# A nanobody against an EthD domain-containing protein

The target is an EthD domain-containing protein from Pleosporales, possibly a single domain of it: MTTTPAKPGVIVTVLYKRTPNLHFNLSYYLSHHFPLAKKLWEPHGMTDGYMVVPKPDSEFAYTVTMHWKDIQAWEEATGDQEEMAELTGDVKNFTNEMPVFVVGNVVS

The starting nanobody is: DVQLQASGGGSVQAGGSLRLSCVASQNLSNFLILGWYRQVPGSQRERVALIFVTTITYAGSVEGRFTISRDNAKNSIYLQMNNLKPEDSAVYYCRADGLGEYWGQGTQVTVSS

Predicted starting complex, target first:
């Protein structure tokens, strides 16, 4: 049995810029927002997710890397209106900095 | 504070077209969801079209006839409405959702048979 996970078709990277006035409640994110995102998105095809604290000299204070089966899975998940309203409505509960999303096809 | 200014409504005969515009007071990158809703008197607002990142969705009743788009340079969201029907008559509201939920003031669309 291989321990190597299947290669994702799409990786979505969420970036939170390091700004002078950044407020980011990591405890809330880990205990509420991240579990919520996994609960809502895993059934649509999110296969893995990693919350990352970059080194202090990075221009990003936090990043999240999400593995998706393919672009269709990402689009089905983010096209669910009720689930997206719930996820986007929760952002104000952990940060004052809007995330940037990078959605990309895996080519290697 | 975020303000959304909707425009482009009007009266048109069935089969006609209108283009709605919504100008935001901030960069559209400040929002996770952008979209259009509509409401007739006595009913709940209903979703018409939404954008999240690369994902666009439509209500089934307008799919194939309406197209949502955005112009980041103008901080604007658009709704192109083709082949309009009398049942499309409503007040149309733009929505932007980020750290808060924001709505435009509405623009009336009236489609006569």
């Amino acid at each position: 049995m291989t321990t190597t996970p299947a290669k994702p078709g799409v990786i979505v990277t969420v970036l939170y810029k390091r700004t002078p006035n950044l407020h980011f409640n990591l405890s809330y994110y880990l205990s509420h927002h991240f579990p919520l995102a996994k609960k809502l998105w895993e059934p649509h095809g999110m296969t893995d997710g990693y919350m990352v604290v970059p080194k202090p000299d990075s221009e990003f204070a936090y990043t999240v890397t999400m593995h998706w089966k393919d672009i269709q899975a990402w689009e089905e998940a983010t096209g669910d209106q009720e689930e997206m309203a719930e996820l986007t409505g929760d952002v104000k509960n952990f940060t004052n900095e809007m995330p940037v999303f990078v959605v990309g096809n895996v080519v290697s | 504070d975020v303000q959304l200014q909707a425009s482009g409504g009007g009266s048109v005969q069935a089969g006609g077209s209108l283009r709605l515009s919504c100008v935001a007071s901030q960069n559209l990158s400040n929002f996770l969801i952008l979209g259009w809703y509509r409401q007739v008197p006595g009913s709940q607002r209903e979703r018409v079209a939404l954008i999240f990142v690369t994902t666009i969705t439509y209500a089934g009743s307008v799919e194939g006839r309406f197209t949502i788009s955005r112009d980041n340079a103008k901080n604007s969201i658009y709704l192109q409405m083709n082949n309009l029907k009398p049942e499309d008559s409503a007040v149309y509201y733009c929505r932007a959702d980020g750290l808060g939920e924001y709505w435009g003031q509405g623009t009336q669309v009236t489609v006569s048979s």

The site combines a helical stretch of the target (Trp74, Glu75, Thr78, Gly79, Gln81, Met84, Thr88, Val91, Lys92), a loop from Thr95 to Met98, and a strand carrying Phe101 and Val103. The binder's CDR2 lies against the region from Trp74 to Met84 and reaches Phe101, while framework Arg47 meets the target's Gln81. CDR1 sits by the target's Thr88 and Met98, and CDR3 faces the loop.

All structures and outcomes here come from computer prediction, with nothing measured. Numbering runs sequentially along each chain and follows no antibody scheme. Each mutant changes the binder and is compared with the incumbent, the best design up to that point.

## CDR2 on the helix and CDR3 on the loop

Thr55Ser, in CDR2, underperforms the starting design in silico. Threonine packs against the target's Glu75 and Thr78 and hydrogen-bonds to Thr78. Serine keeps both interactions with Thr78 but loses Glu75, which suggests that the missing methyl group supplies useful packing.

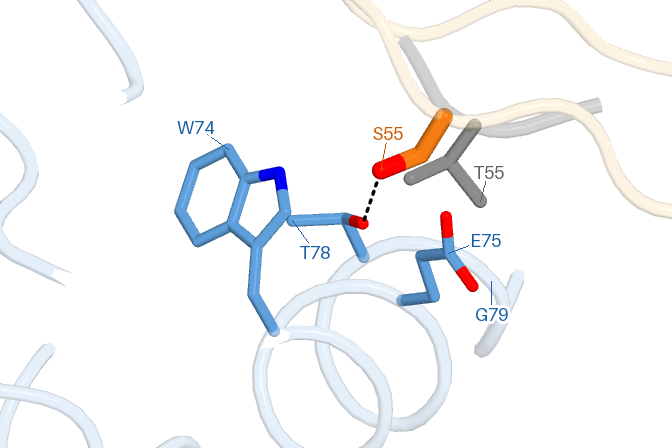
Thr55Ser beside the target's Trp74, Glu75, Thr78 and Gly79, with the old side chain gray, the new one orange and target residues blue. These views use one predicted model apiece and draw its polar contacts as dashes; some don't hold up in repeat predictions, and the text doesn't count them.

With Leu99Thr, in CDR3, the modelled interface deteriorates. Leucine rests on the target's Lys92, Asn96 and Met98, and threonine trades Lys92 for Glu97. A shorter, more polar side chain probably covers this surface less well.

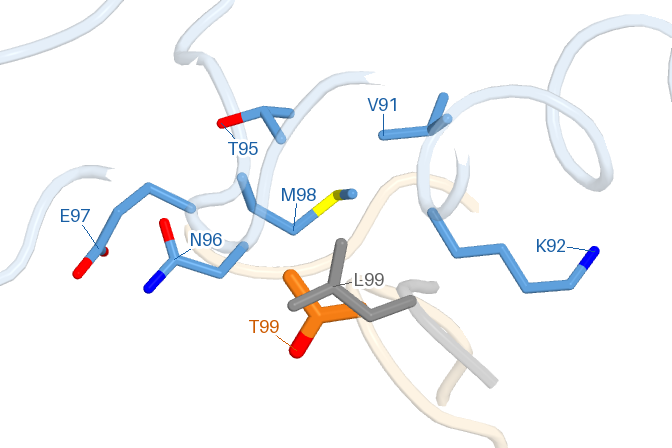
Leu99Thr with the target's Lys92, Asn96, Glu97 and Met98.

Phe52Tyr + Thr55Ser scores far below the incumbent, and no reliable binding pose emerges. The original CDR2 phenylalanine lies against the target's Thr78 and Met84, where an added hydroxyl may be hard to bury. The drop exceeds that for Ser55 alone, casting suspicion on tyrosine, at least in this pairing.

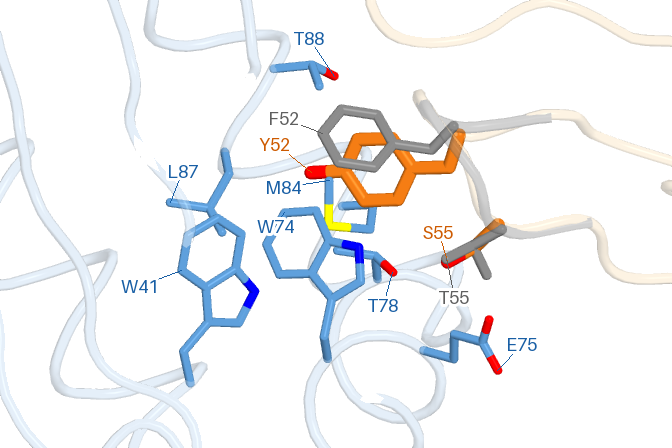
Phe52Tyr + Thr55Ser overlaid on the earlier pose, near the target's Trp74, Thr78 and Met84.

For Leu99Arg, predicted affinity is lower. Arginine forms a salt bridge with the target's Glu97 but gives up leucine's packing. Elsewhere, binder Leu32 loses the target's Thr88 and binder Leu50 loses Gln81. One charge pair apparently cannot repay these losses.

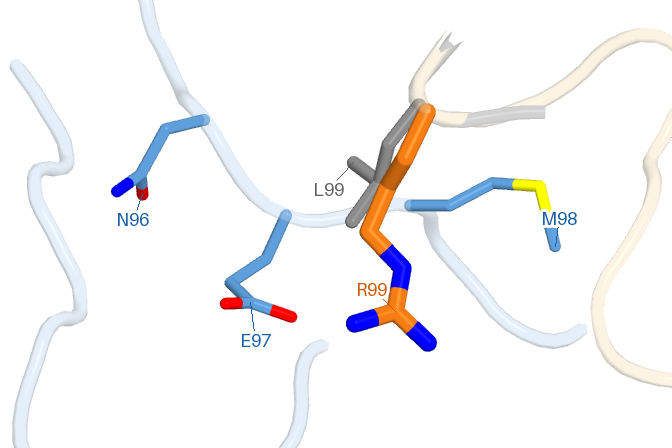
Leu99Arg by the target's Asn96, Glu97 and Met98, with the old binder overlaid on the new pose.

## The surfaces around Met98 and Thr78

Leu32Ile + Gly98Asn is predicted to destabilize the complex severely. In the incumbent, CDR1 Leu32 contacts the target's Thr88, Met98, Pro99 and Phe101, while CDR3 Gly98 only grazes Thr88 and Met98. The mutant cannot be placed with confidence. Either earlier branching at 32 or a side chain replacing glycine could crowd this patch.

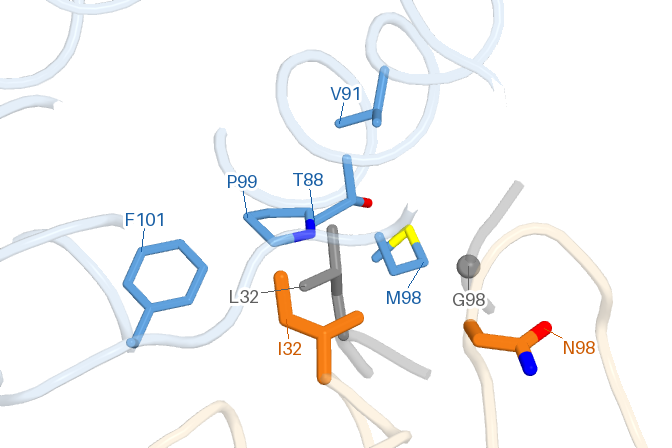
Leu32Ile + Gly98Asn with the target's Thr88, Met98, Pro99 and Phe101.

Leu99Ile scores about level with the incumbent and is not kept. Isoleucine holds on to the target's Asn96 and Met98 while releasing Lys92. Set beside threonine and arginine, this suggests that a hydrophobic side chain of leucine's size matters more than the Lys92 contact.

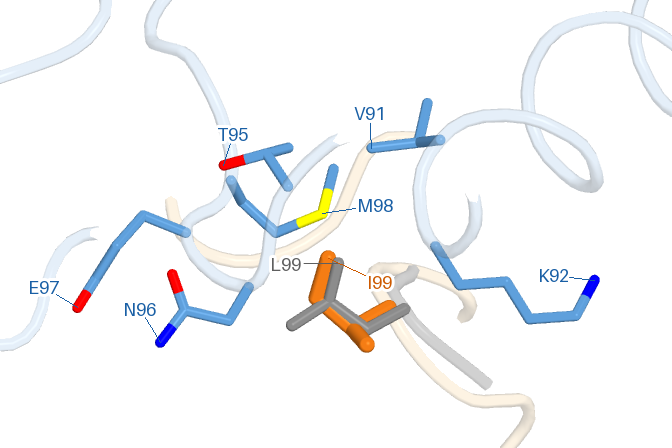
Leu99Ile with the target's Lys92, Asn96 and Met98.

Val53Met + Leu99His underperforms badly in silico, leaving no dependable pose. CDR2 Val53 normally fits against the target's Trp74 and Phe101, where methionine may be too long. Histidine also puts a polar ring in place of leucine on the loop, so either change could be responsible.

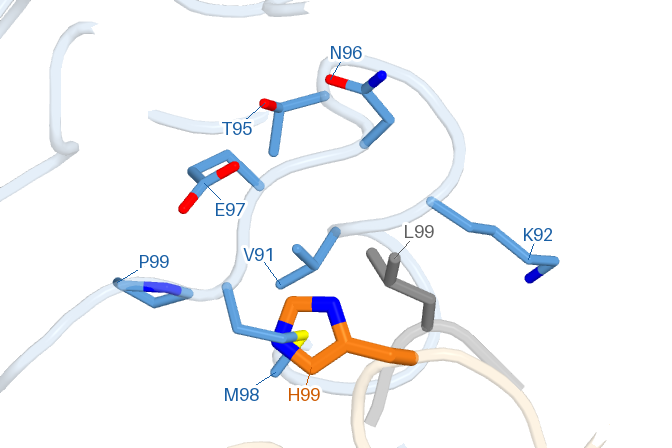
Leu99His overlaid on the earlier pose, near the target's Lys92, Asn96, Glu97 and Met98.

With Thr55Arg + Thr57Phe, the modelled interface deteriorates sharply and the binder's position becomes uncertain. These CDR2 threonines sit close to the target helix, Thr55 on Glu75 and Thr78, and Thr57 on Gly79. Two much larger side chains may not fit there, though their effects cannot be separated.

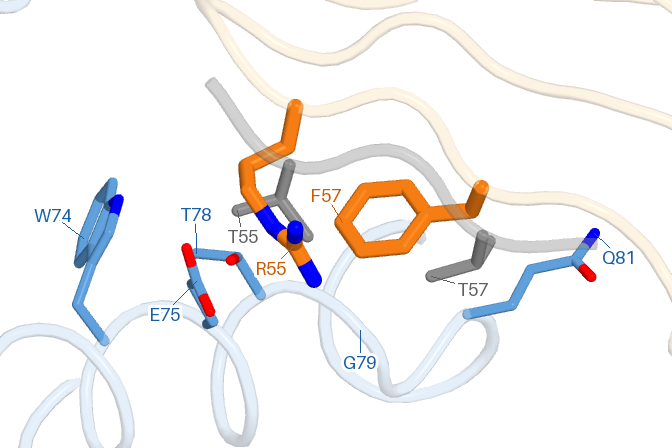
Thr55Arg + Thr57Phe along the target's Glu75, Thr78, Gly79 and Gln81.

Thr55Ser + Thr57Ser scores below the incumbent. Ser55 retains its hydrogen bond to the target's Thr78 and touches Glu75, but no longer packs on Thr78. Ser57 exchanges packing on Gly79 for a hydrogen bond to Gln81. Since Ser55 alone also underperforms, the effect of Ser57 is unclear.

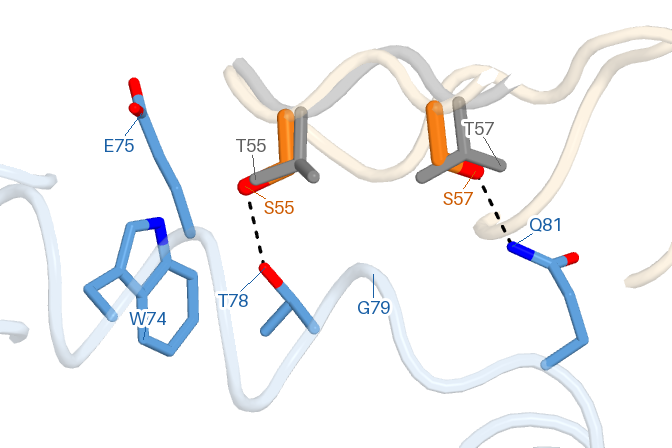
Thr55Ser + Thr57Ser along the target's Glu75, Thr78, Gly79 and Gln81.

Leu50Glu + Asp97Gly leaves predicted affinity essentially unchanged, and the incumbent stays. CDR2 Leu50 packs on the target's Gln81, whereas glutamate only brushes it. CDR3 position 97 has no lasting target contact in either form, and binder Leu99 gains the target's Glu97. Leucine at 50 appears dispensable in this combination.

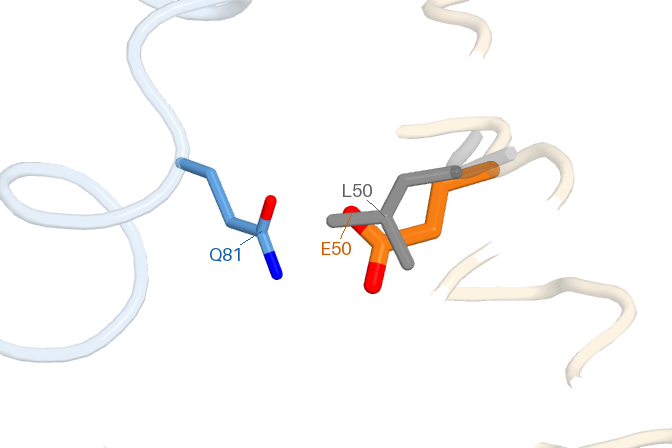
Leu50Glu beside the target's Gln81.

Leu32Glu is predicted to destabilize the complex greatly, and no credible pose remains. Glutamate introduces a negative charge where leucine meets the target's Thr88, Met98, Pro99 and Phe101. The likely cost is stripping water from a carboxylate on a largely nonpolar patch.

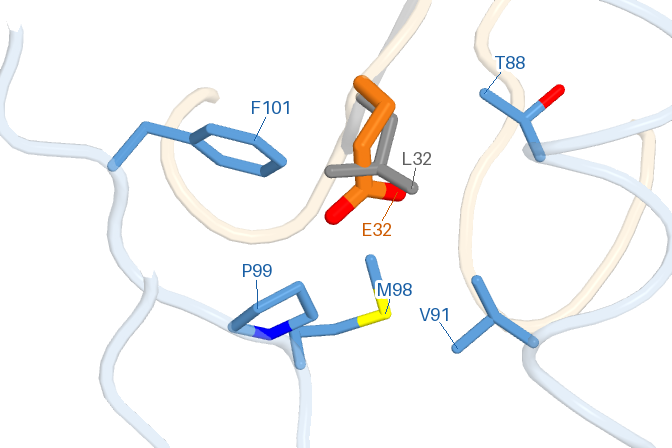
Leu32Glu overlaid on the earlier pose, near the target's Thr88, Met98, Pro99 and Phe101.

For Thr55Gly, predicted affinity is far lower, with no settled pose. Glycine removes both the hydroxyl and the methyl that threonine presents to the target's Glu75 and Thr78, and may loosen CDR2. The milder loss with serine suggests that the hydroxyl does real work.

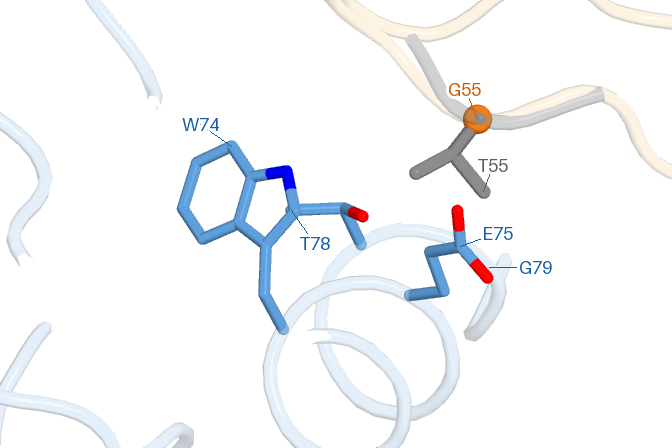
Thr55Gly overlaid on the earlier pose, near the target's Glu75 and Thr78.

Leu32Gln + Asp97Thr performs much like the incumbent in silico and is not carried forward. Glutamine still contacts the target's Thr88 and Met98 but loses Pro99 and Phe101, while binder position 97 again makes no steady contact. Because glutamine resembles glutamate in shape, charge is the likelier problem with Glu32, although the second change blurs the comparison.

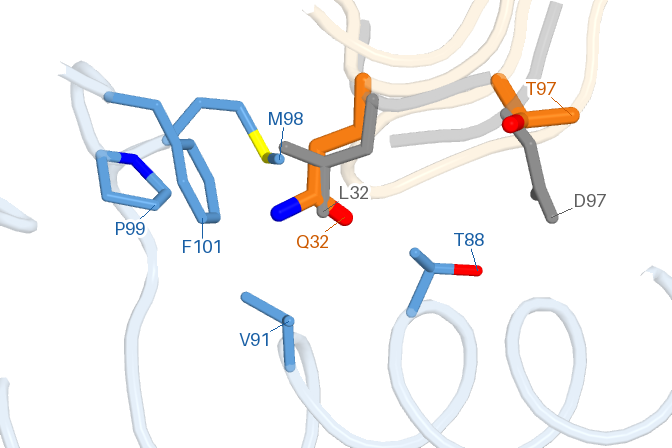
Leu32Gln + Asp97Thr with the target's Thr88, Met98, Pro99 and Phe101.

Ser29Asn + Thr55Ile scores far below the incumbent and yields no trustworthy pose. CDR1 Ser29 has no stable target contact to lose. Isoleucine keeps threonine's branching but adds bulk and lacks the hydroxyl that can bond to the target's Thr78. That makes position 55 the more plausible cause, without isolating it.

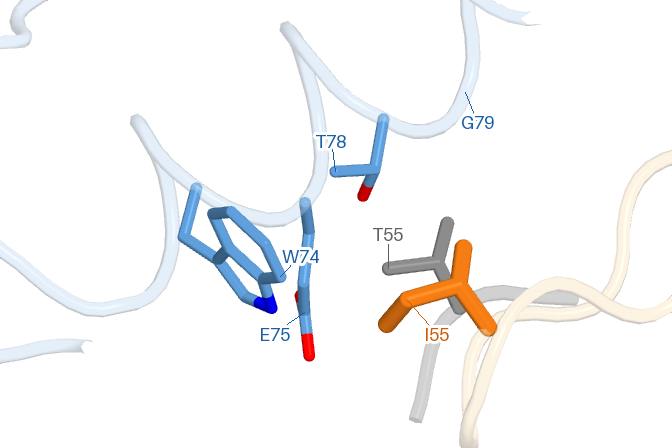
Ser29Asn + Thr55Ile, shown at position 55 with the target's Trp74, Glu75, Thr78 and Gly79.

## The Trp74 edge, the Gln81 flank and CDR1

With Thr54Glu, in CDR2, the modelled interface holds roughly steady, so threonine stays. Both residues hydrogen-bond to the target's Trp74. Glutamate adds packing on Val103 but brings its charge close to the target's Glu75, and the gain and the repulsion may cancel.

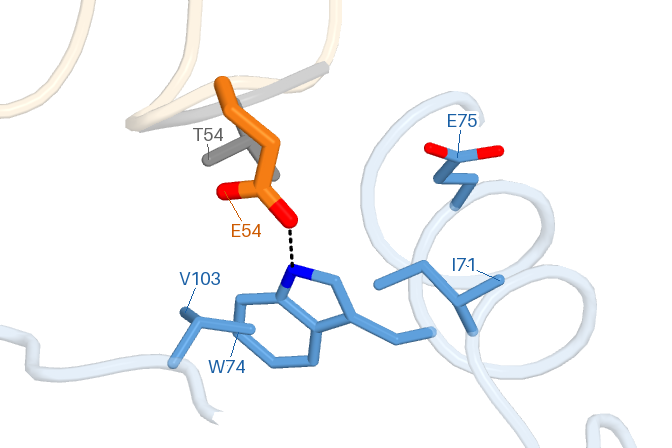
Thr54Glu among the target's Ile71, Trp74, Glu75 and Val103.

Leu32Ala + Leu50Glu outperforms the incumbent in silico and replaces it. Alanine gives up leucine's packing and only skims the target's Thr88 and Met98. Glu50 similarly withdraws from Gln81, while binder Leu99 gains the target's Glu97. Glu50 and that extra contact also appeared in a neutral mutant, hinting at a benefit from Ala32, but alanine is never tested alone. Less bulk may let the neighboring loops settle better, though the contacts do not establish this.

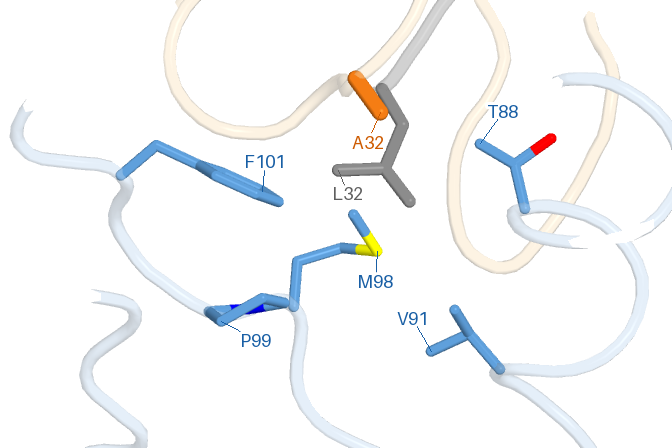
Leu32Ala with the target's Thr88, Met98, Pro99 and Phe101.

Glu50Ser, made on this new background, gives higher predicted affinity and becomes the incumbent. Both side chains make only glancing contact with the target's Gln81, and binder Arg47 actually loses a hydrogen bond to that residue. The contacts do not explain the gain. A small, uncharged residue may simply be easier to accommodate.

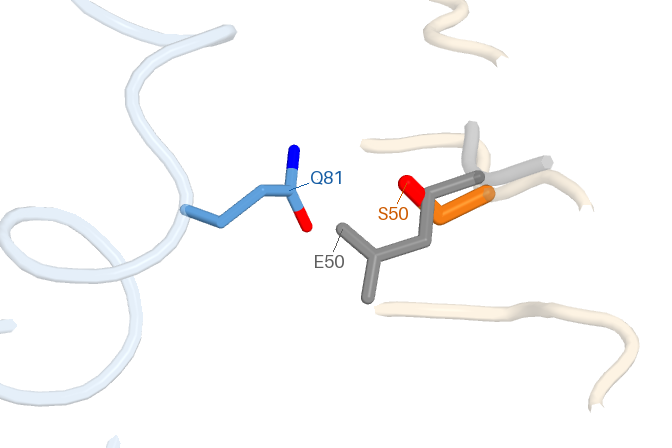
Glu50Ser beside the target's Gln81.

Thr55Ser, now alongside Ala32 and Ser50, scores far below the incumbent. Serine hydrogen-bonds to the target's Trp74 as well as Thr78, but loses threonine's packing on Glu75 and Thr78. Binder Thr57 also loses its packing on Gly79 and its hydrogen bond to Gln81. The methyl group seems to help seat this whole stretch of CDR2, and an extra hydrogen bond does not replace it.

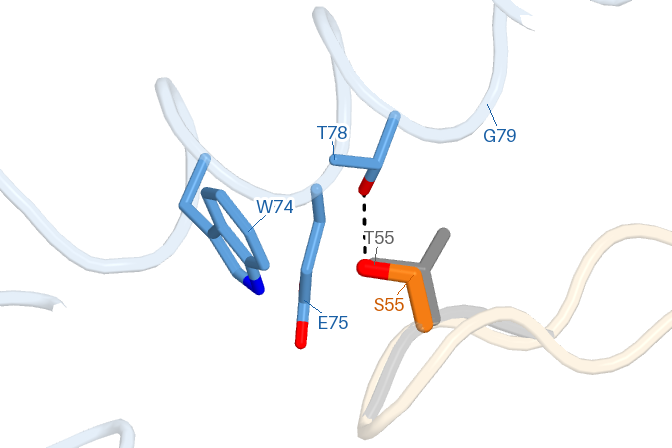
Thr55Ser with the target's Trp74, Glu75, Thr78 and Gly79.

With Ser29Ile + Ser50Thr, the modelled interface improves, and both changes are kept. Before and after, position 29 only grazes the target's Met98 and position 50 only grazes Gln81. The β-branched side chains might steady the binder's own structure, but the contacts offer no explanation and neither change can take sole credit.

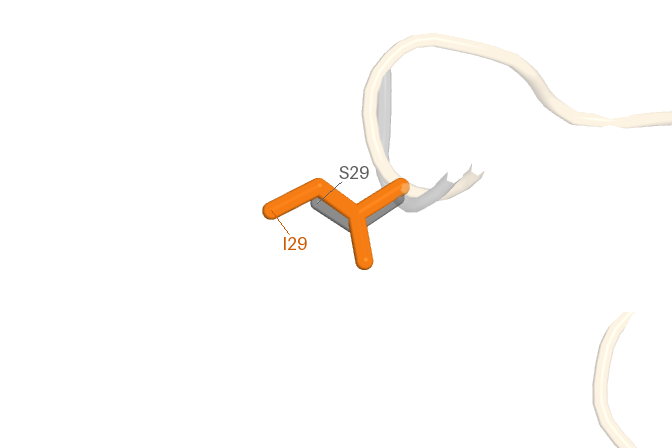
Ser29Ile + Ser50Thr, shown at position 29, where no target residue is near enough to draw.

## The complete interface

The best design carries Ser29Ile + Leu32Ala + Leu50Thr and scores far above the starting nanobody, with a confidently predicted interface. Its sequence is: DVQLQASGGGSVQAGGSLRLSCVASQNLINFAILGWYRQVPGSQRERVATIFVTTITYAGSVEGRFTISRDNAKNSIYLQMNNLKPEDSAVYYCRADGLGEYWGQGTQVTVSS

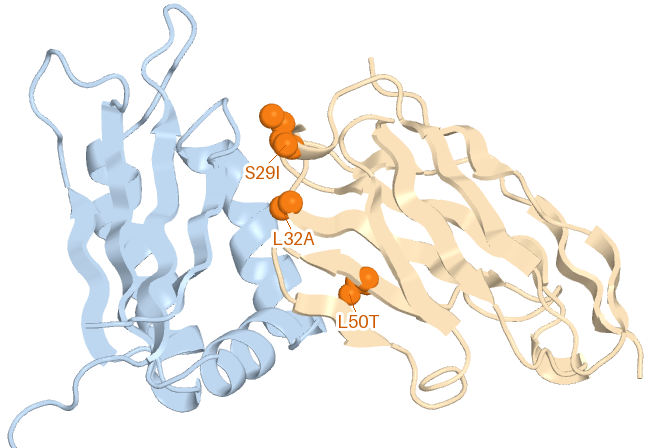
The final complex, with the target pale blue, the binder pale orange and side chains that differ from the start as orange spheres.

The predictions favor keeping the original CDR2 core. Binder Phe52 now lies against the target's Trp74, Thr78, Met84 and Phe101, and Val53 also meets Phe101. Enlarging either is discouraged, though only by double mutants. Thr55 is the clearest requirement, apparently because it offers both a hydroxyl for the target's Thr78 and a methyl for packing on the helix. Beside it, Thr57 rests on the target's Gly79 and hydrogen-bonds to Gln81. Position 54 hydrogen-bonds to the target's Trp74 and accepts threonine or glutamate.

On the loop side, the models prefer leucine or isoleucine at binder position 99, where leucine now covers the target's Val91, Lys92, Asn96, Glu97 and Met98. Binder Ile33 on the target's Thr88 and Arg47 on Gln81 complete the interface, but neither is varied.

At the margins, the favored combination is alanine at binder position 32, a small neutral residue at 50 and isoleucine at 29, none of which packs firmly on the target. The predictions argue against a negative charge at 32, against replacing Thr55, and against trading close packing at 55 or 99 for an extra hydrogen bond or salt bridge.